Scientist: How does a binder grip a patch where exposed tryptophan, methionine and leucine side chains lie among polar groups? Burying the oily parts is favorable, but any polar group covered along the way loses its water and needs a new partner. The site belongs to an SCP2 sterol-binding domain-containing protein from Lichenicola.

The target sequence is: MSETQEIIEAIKEKSQLLSTLGHRVRIDLKDAGSILIDATEPDVAVTEADEDTEAETIITLSSENMQKLLSGKLNAMWAYTLGQLKIEGSQGVALKLSSLLKD

The starting design, a 92-residue minibinder, is: MTERELREIIRELVKAIFDEFEDELEELGLSDDERERYERRLEDLMLNVVLEHDPETEEEAFEVLEENFDEEFRDVIRRFWRARRRRRRRRQ

A model of the two together, with the target as the first chain:
């Protein structure tokens, strides 16, 4: 299983929490692929994407830092502040997503 | 309240946050210029989140901060806001 697919599966485990996000977010992994989280409908979709997939908000970070976010070892606000995470679009949506993703 | 006034308040809040987490940040070995740059990044993040909610008052702005930034920062935000309200009452 690819690293991108491992991250997709980890995000899918949070699908019920993600239903409250209400937005379409793309995650670009610097060293791997892209992921689309589409929480605009009741069934949250988490799928492989590419850099052409449209989303209101785009979060860019390494796959390593994404794994740390998912495990709670990295705080999204500090990651942004220290330049480990880039946000295009809505900062509020990105922070809400990161909060929903940590266990 | 103007965006400039809000940014000045948030700038002070960010300094309080960086002071609160000084030990953790010191492990990064930041120069003064790097620390100032990172303070500006957090300031921009907080300002942009608050402005997305279009608050009319300082109280509303701090409600947005408390709701949108996680528990790690929330106690610092609350303490800062209470202290600021007390100072403003004395000056007015």
């Amino acid at each position: 299983m690819s690293e991108t697919q491992e991250i997709i599966e980890a995000i899918k485990e949070k699908s019920q929490l993600l239903s409250t996000l209400g937005h379409r977010v793309r995650i670009d992994l610097k060293d791997a692929g892209s992921i689309l989280i589409d929480a605009t409908e009741p069934d949250v979709a988490v799928t492989e994407a590419d850099e052409d997939t449209e989303a209101e908000t785009i979060i860019t970070l390494s796959s390593e830092n994404m794994q740390k976010l998912l495990s709670g070892k990295l705080n999204a606000m500090w990651a942004y502040t220290l330049g480990q995470l880039k946000i295009e679009g809505s900062q509020g949506v990105a922070l809400k997503l990161s909060s929903l993703l940590k266990d | 309240m103007t965006e400039r006034e809000l940014r000045e308040i948030i700038r002070e809040l960010v300094k309080a946050i960086f002071d609160e987490f000084e030990d953790e940040l010191e492990e990064l070995g930041l120069s003064d210029d790097e620390r100032e740059r990172y303070e500006r990044r957090l300031e921009d993040l907080m300002l942009n989140v608050v402005l997305e909610h279009d608050p009319e008052t300082e109280e509303e702005a701090f409600e947005v901060l408390e709701e949108n930034f996680d528990e790690e920062f929330r106690d610092v935000i609350r303490r800062f806001w209470r202290a600021r309200r007390r100072r403003r009452r004395r000056r007015q």

Colleague: The structures and binding effects we discuss are computed predictions, not experimental findings. Each candidate is made from the running best and compared with it.

Scientist: What happens with F18I and F21V in the binder's first helix, plus L42K in its second?

Colleague: That candidate is predicted to bind much more weakly, with no reliable placement on the target. Originally both phenylalanines lie against the target's W78, and L42 meets its T81. Smaller side chains and a new charge could each disrupt that nonpolar contact.

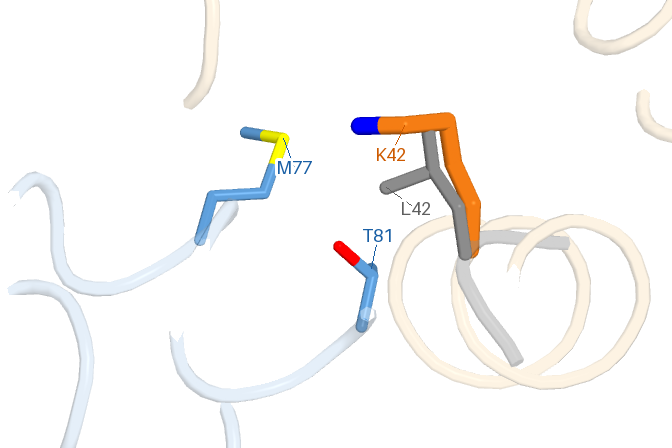
L42K near the target's M77 and T81, with the old side chain gray, the new one orange and target residues blue. Dashes in these pictures mark polar contacts in a single prediction; the description keeps to bonds found in a majority of the models.

Scientist: How about F18V, R41S and N48D?

Colleague: Predicted binding is far weaker, and the pose is uncertain. The binder's R41, in helix 2, normally hydrogen-bonds to the backbone of the target's Y80 and T81, which serine is probably too short to reach. Valine also offers less surface than F18, while N48 had only grazed the target's Q91.

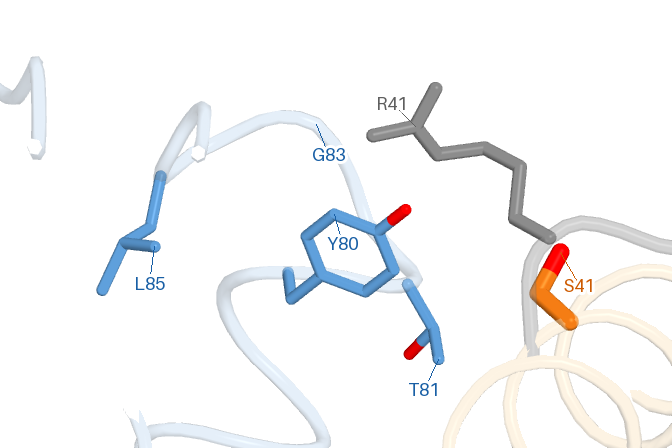
R41S with the target's Y80, T81, G83 and L85.

Scientist: And R79H alone, in helix 4?

Colleague: Predicted binding is essentially unchanged. Neither side chain makes lasting contact with the target, so the starting design remains the running best.

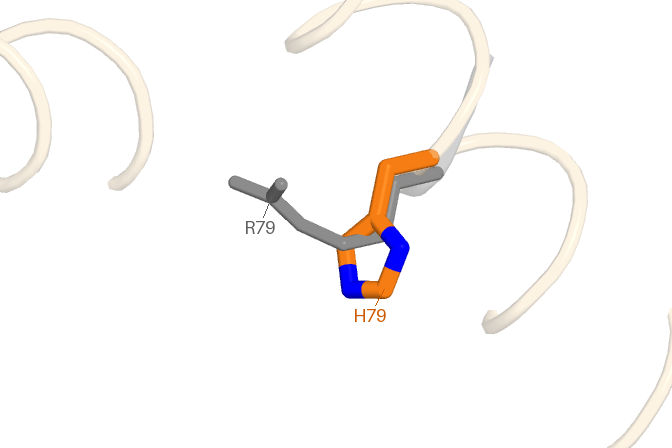
R79H, with no target residue near enough to draw.

Scientist: What do L25I, R41Q and D70E do?

Colleague: Together they are predicted to bind much more weakly. I25, in helix 1, hardly reaches the target's W78, where leucine packed. Q41 keeps the backbone hydrogen bond to the target's T81 but loses Y80. In the binder's loop, E70 retains aspartate's salt bridge to the target's K102 but leaves N75 and M77, and E72 also loses its bond to N75. Similar chemistry apparently cannot guarantee the same fit.

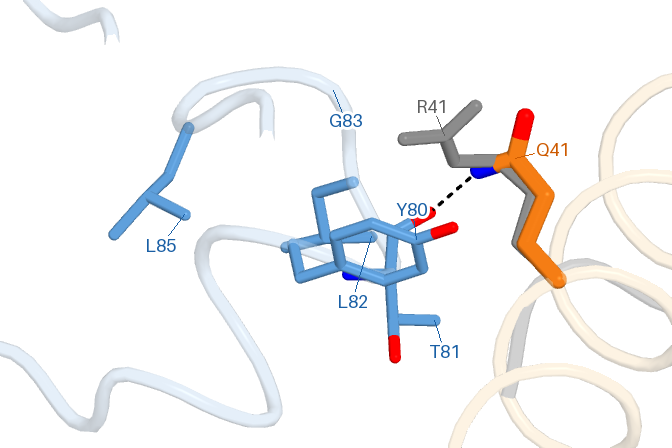
R41Q beside the target's Y80, T81, L82 and G83.

Scientist: Suppose we combine L28A, E52K and D70S.

Colleague: Much weaker binding is predicted, without a trustworthy pose. L28, in helix 1, had covered the target's L82, and E52, in helix 2, had hydrogen-bonded to its S90 and the backbone of Q91 and G92. Shrinking one, reversing the other's charge and removing D70's charge could all contribute.

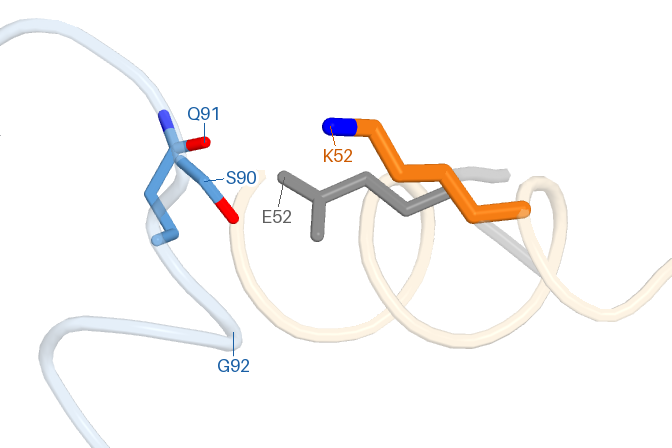
E52K beside the target's S90, Q91 and G92.

Scientist: What about N68L, in helix 3?

Colleague: It is predicted to bind about as tightly as before and is not kept. Asparagine brushes the target's L95, while leucine brushes both L95 and M77. The binder's F73 gains packing on the target's N75, and E72 loses a hydrogen bond to W78, perhaps an even trade.

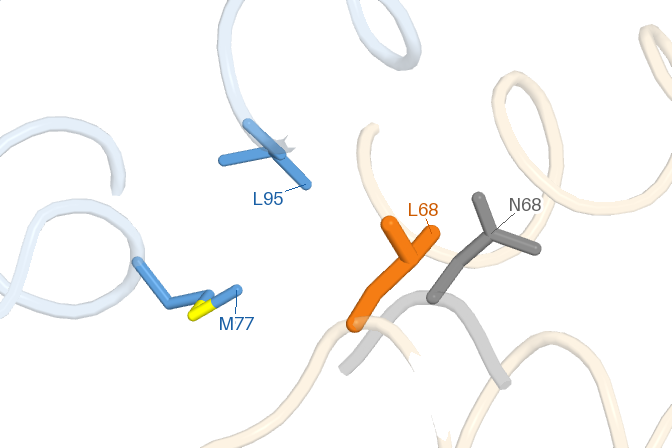
N68L with the target's M77 and L95.

Scientist: And I17A, in helix 1?

Colleague: This one is predicted to bind more weakly. Isoleucine rests against the target's W78, whereas alanine makes no stable contact, and the binder's E72 loses its bond to the target's N75. As a lone mutation, it suggests that nonpolar bulk beside the tryptophan matters.

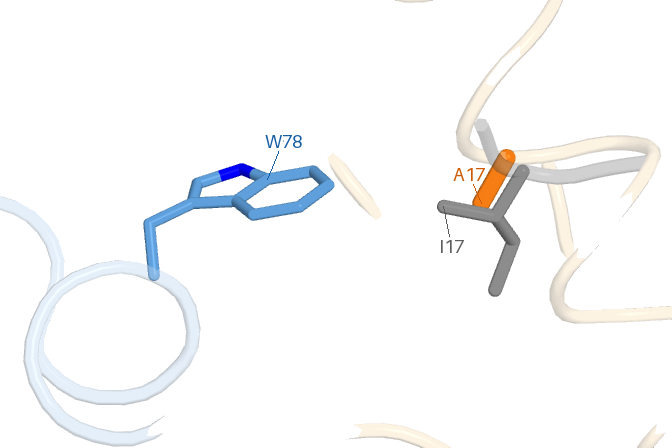
I17A next to the target's W78.

Scientist: How do R41Q, F69M and E72H fare?

Colleague: The predicted binding is far weaker. Q41 touches the target's T81 but makes neither of arginine's backbone bonds. In the binder's loop, M69 keeps the target's M77 but loses L95, and H72 gives up the hydrogen bonds to N75 and W78. Any of these losses could matter.

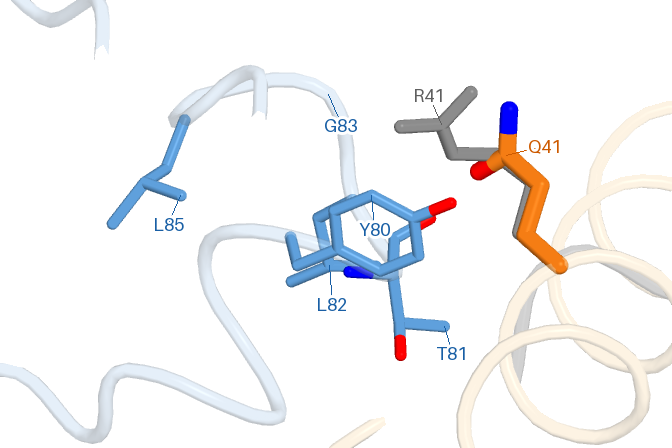
R41Q near the target's Y80, T81 and G83.

Scientist: What follows from F21N, L42I and E72F?

Colleague: The candidate is expected to bind much more weakly, and no dependable arrangement emerges. Asparagine puts a polar group where F21 covered the target's W78, and phenylalanine cannot replace E72's hydrogen bonds. Isoleucine also changes the shape facing the target's T81.

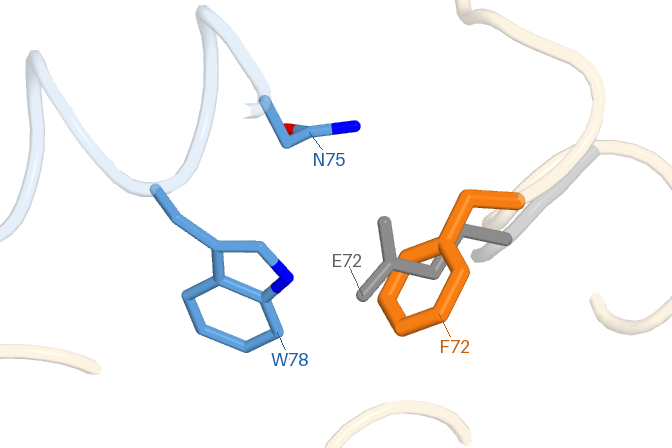
E72F with the target's N75 and W78.

Scientist: Take F21S, L51I and D70G.

Colleague: Predicted binding drops sharply. S21 scarcely reaches the target's W78, the binder's I17 loses it too, and G70 keeps none of aspartate's contacts. The binder's E71 and E72 pick up the target's K102 and M77 respectively, apparently too little to compensate. Position 51, in helix 2, stays out of contact.

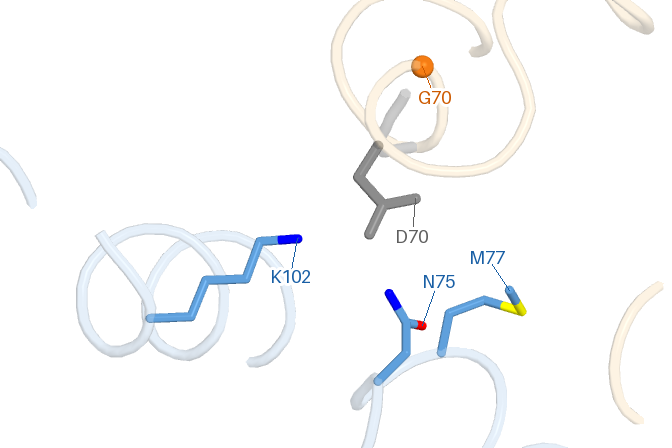
D70G near the target's N75, M77 and K102.

Scientist: What does Y38E do by itself, in helix 2?

Colleague: It is predicted to bind far more weakly, with no convincing pose. Tyrosine lay against the target's T81 and L82. Glutamate may be costly there because its charge would lose water without gaining a positive partner.

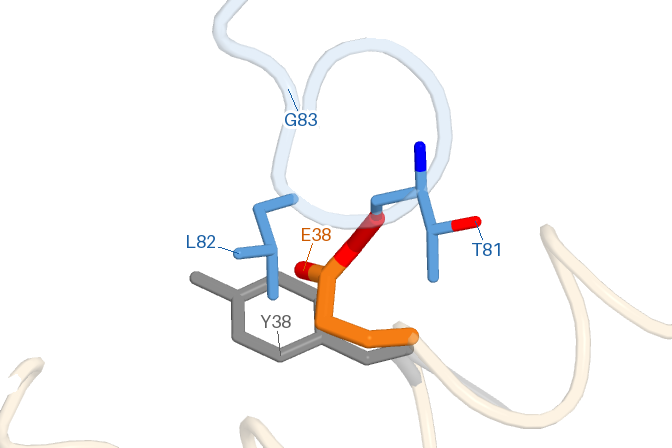
Y38E beside the target's T81, L82 and G83.

Scientist: And L45Q, F69L and D70Q together?

Colleague: Much weaker binding is the prediction, and the binder's position is unresolved. L45, in helix 2, had nestled among the target's M77, Y80, Q91 and L95, a largely nonpolar spot that probably suits glutamine poorly. F69's ring and D70's charge disappear too, so the cause cannot be isolated.

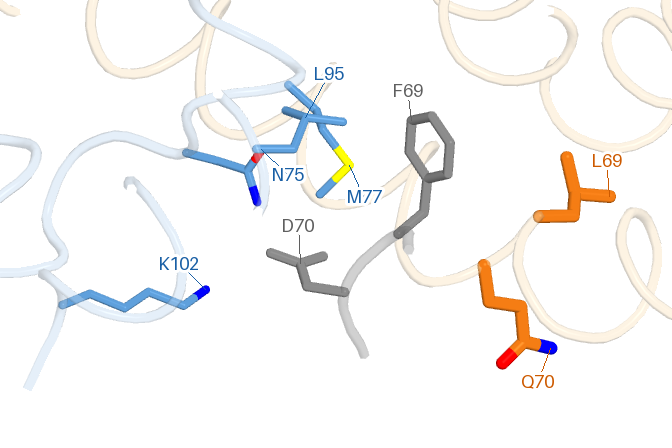
D70Q and F69L laid onto the earlier design's pose, with the target's N75, M77, L95 and K102.

Scientist: What about E26R, Y38A and N68L?

Colleague: This candidate is predicted to bind more tightly and becomes the running best, carrying all three mutations forward. A38 still packs against the target's T81, though no longer L82. L68 lightly touches the target's M77, G92 and L95, and position 26, in helix 1, has no steady contact before or after. The binder's R41 and L45 even lose some contacts, so the interface does not explain the gain. Still, alanine's acceptance suggests that Y38E's problem was the glutamate more than the missing ring.

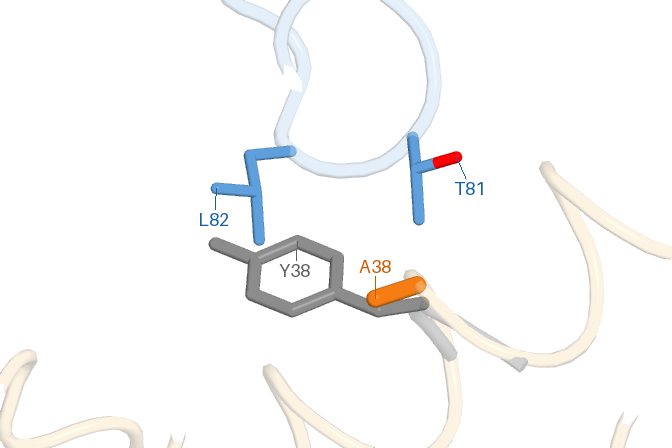
Y38A with the target's T81 and L82.

Scientist: From there, how do L30F, L42R and F73Y do?

Colleague: They are predicted to bind much more weakly, leaving no credible pose. L30, in a loop, had only skimmed the target's L82. Arginine brings charge to L42's place against the target's T81, as lysine did earlier, and tyrosine adds a hydroxyl where the loop's F73 met the target's M77 and W78. The charge is a plausible but unproven cause.

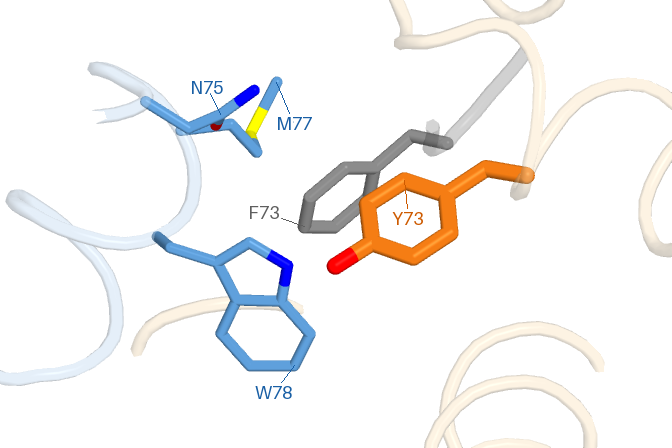
F73Y near the target's N75, M77 and W78.

Scientist: And F21M, E52F and F73H?

Colleague: Tighter binding is predicted, so all three enter the running best. M21 still covers the target's W78. F52 exchanges glutamate's hydrogen bonds for packing on the target's G92 and V93, where glycine's lack of a side chain may leave room for a ring. H73 has no persistent contact. The binder's L42 and L45 gain the target's M77, and R41 regains its bond to T81, though the binder's F18, L25 and V49 each lose some packing. This comparison cannot divide the credit.

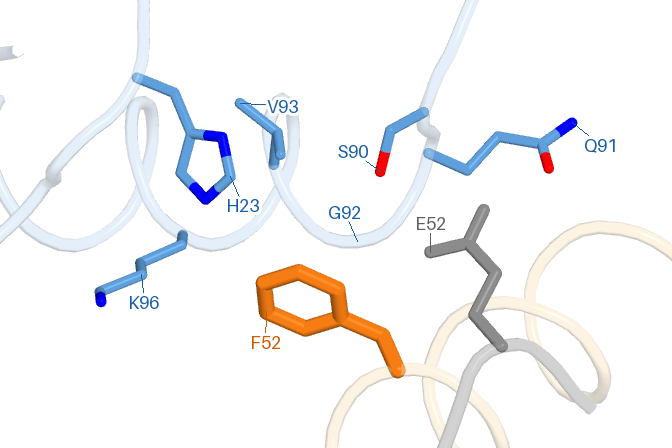
E52F among the target's S90, Q91, G92 and V93.

Scientist: What comes of F18W, D44A and L68V?

Colleague: Predicted binding weakens greatly. W18 does pack against the target's W78, and position 44, in helix 2, only grazes its Q91 either way. But in the running best, L68 packs on the target's M77 and L95 and makes a backbone hydrogen bond to N75. Valine keeps only L95, and the binder's D70 also loses N75. The shorter side chain may unsettle this stretch, though it is not tested alone.

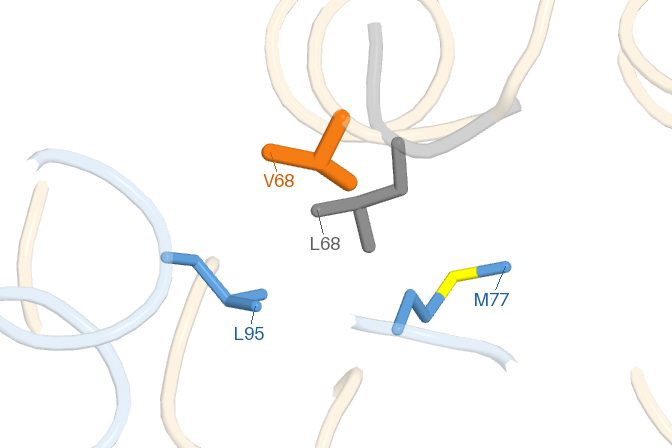
L68V with the target's M77 and L95.

Scientist: What if F52E restores the original glutamate?

Colleague: The candidate is predicted to bind more weakly. Hydrogen bonds to the target's S90 and G92 backbone return, but the ring's packing on G92 and V93 goes, and the binder's V49 and L68 lose contacts as well. This isolates a benefit of F52, probably because burying a ring costs less than stripping water from a carboxylate.

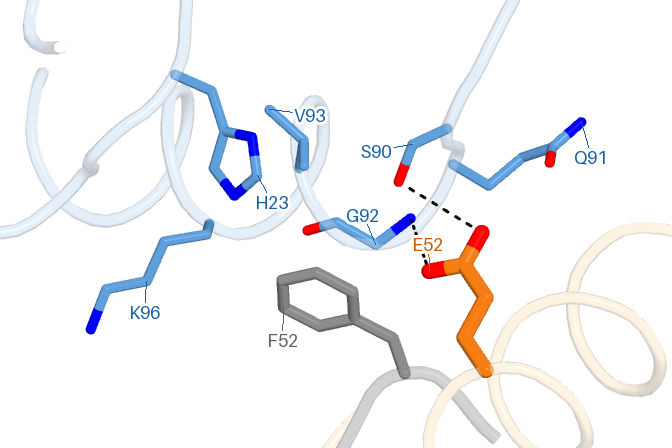
F52E among the target's S90, Q91, G92 and V93.

Scientist: And restoring phenylalanine with M21F?

Colleague: That is predicted to bind more tightly and becomes the running best. Both side chains contact the target's W78, but a rigid aromatic ring may fit the indole better than flexible methionine. The binder's F18 also regains packing on the target's T81. So a successful combination can carry an unhelpful mutation.

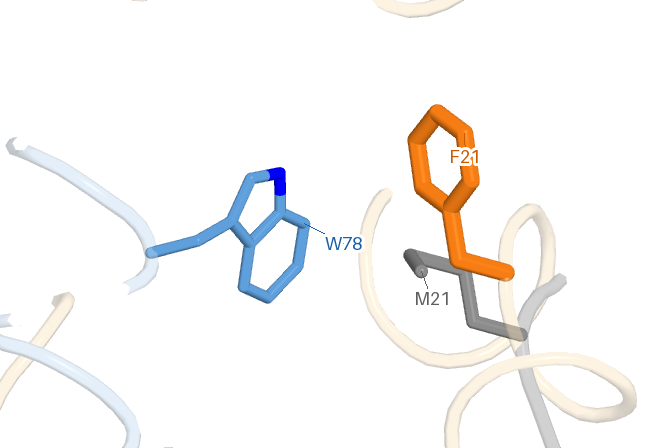
M21F against the target's W78.

Scientist: How about D44Q, N48W and F52Y, all in helix 2?

Colleague: Far weaker binding is predicted. N48 had by now been hydrogen-bonding to the target's Q91, whereas tryptophan packs on G92. Neither Q44 nor Y52 holds a contact, and the binder's F18, L45 and V49 lose packing. The tryptophan may displace the ring at 52, so tyrosine alone cannot be blamed.

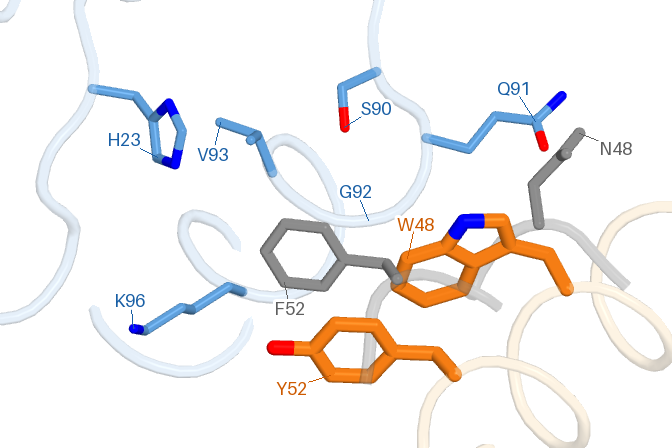
F52Y and N48W near the target's Q91, G92 and V93.

Scientist: Which design comes out best overall?

Colleague: The one reached with M21F, which is predicted to bind far more tightly than the start, with a confidently modelled interface. It carries E26R, Y38A, E52F, N68L and F73H.

Its sequence is: MTERELREIIRELVKAIFDEFEDELRELGLSDDERERAERRLEDLMLNVVLFHDPETEEEAFEVLEELFDEEHRDVIRRFWRARRRRRRRRQ

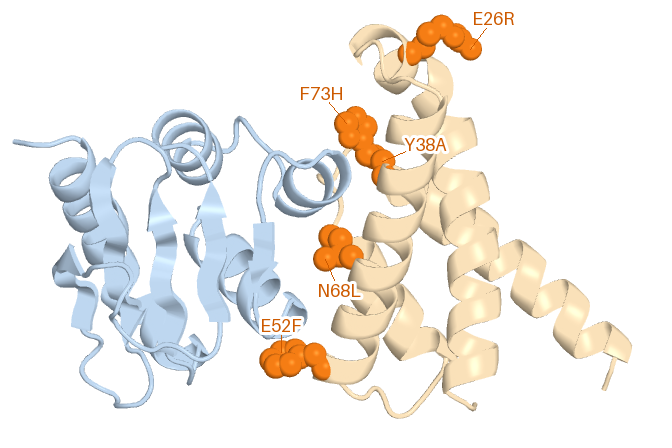
The final complex, with the target pale blue, the binder pale orange and side chains that differ from the start as orange spheres.

Scientist: So what does this target want from a binder?

Colleague: The predictions favor broad nonpolar coverage with a few well-placed hydrogen bonds. The binder's I17, F18 and F21 surround the target's W78, and L28 covers its L82. The binder's L42, L45, V49, L68 and F69 spread over the target's M77 and L95 region, while F52 lies on its G92 and V93. For polar contacts, the binder's R41 reaches the backbone of the target's Y80 and T81, N48 pairs with its Q91, and D70 with its N75.

Single mutations support isoleucine over alanine at 17, phenylalanine over methionine at 21 and phenylalanine over glutamate at 52. They also argue against glutamate at 38, where alanine is accommodated. With less certainty, because the mutations came in groups, the predictions favor keeping R41 and D70 and avoiding charge at 42, a polar side chain at 45, or smaller side chains at 18 and 21.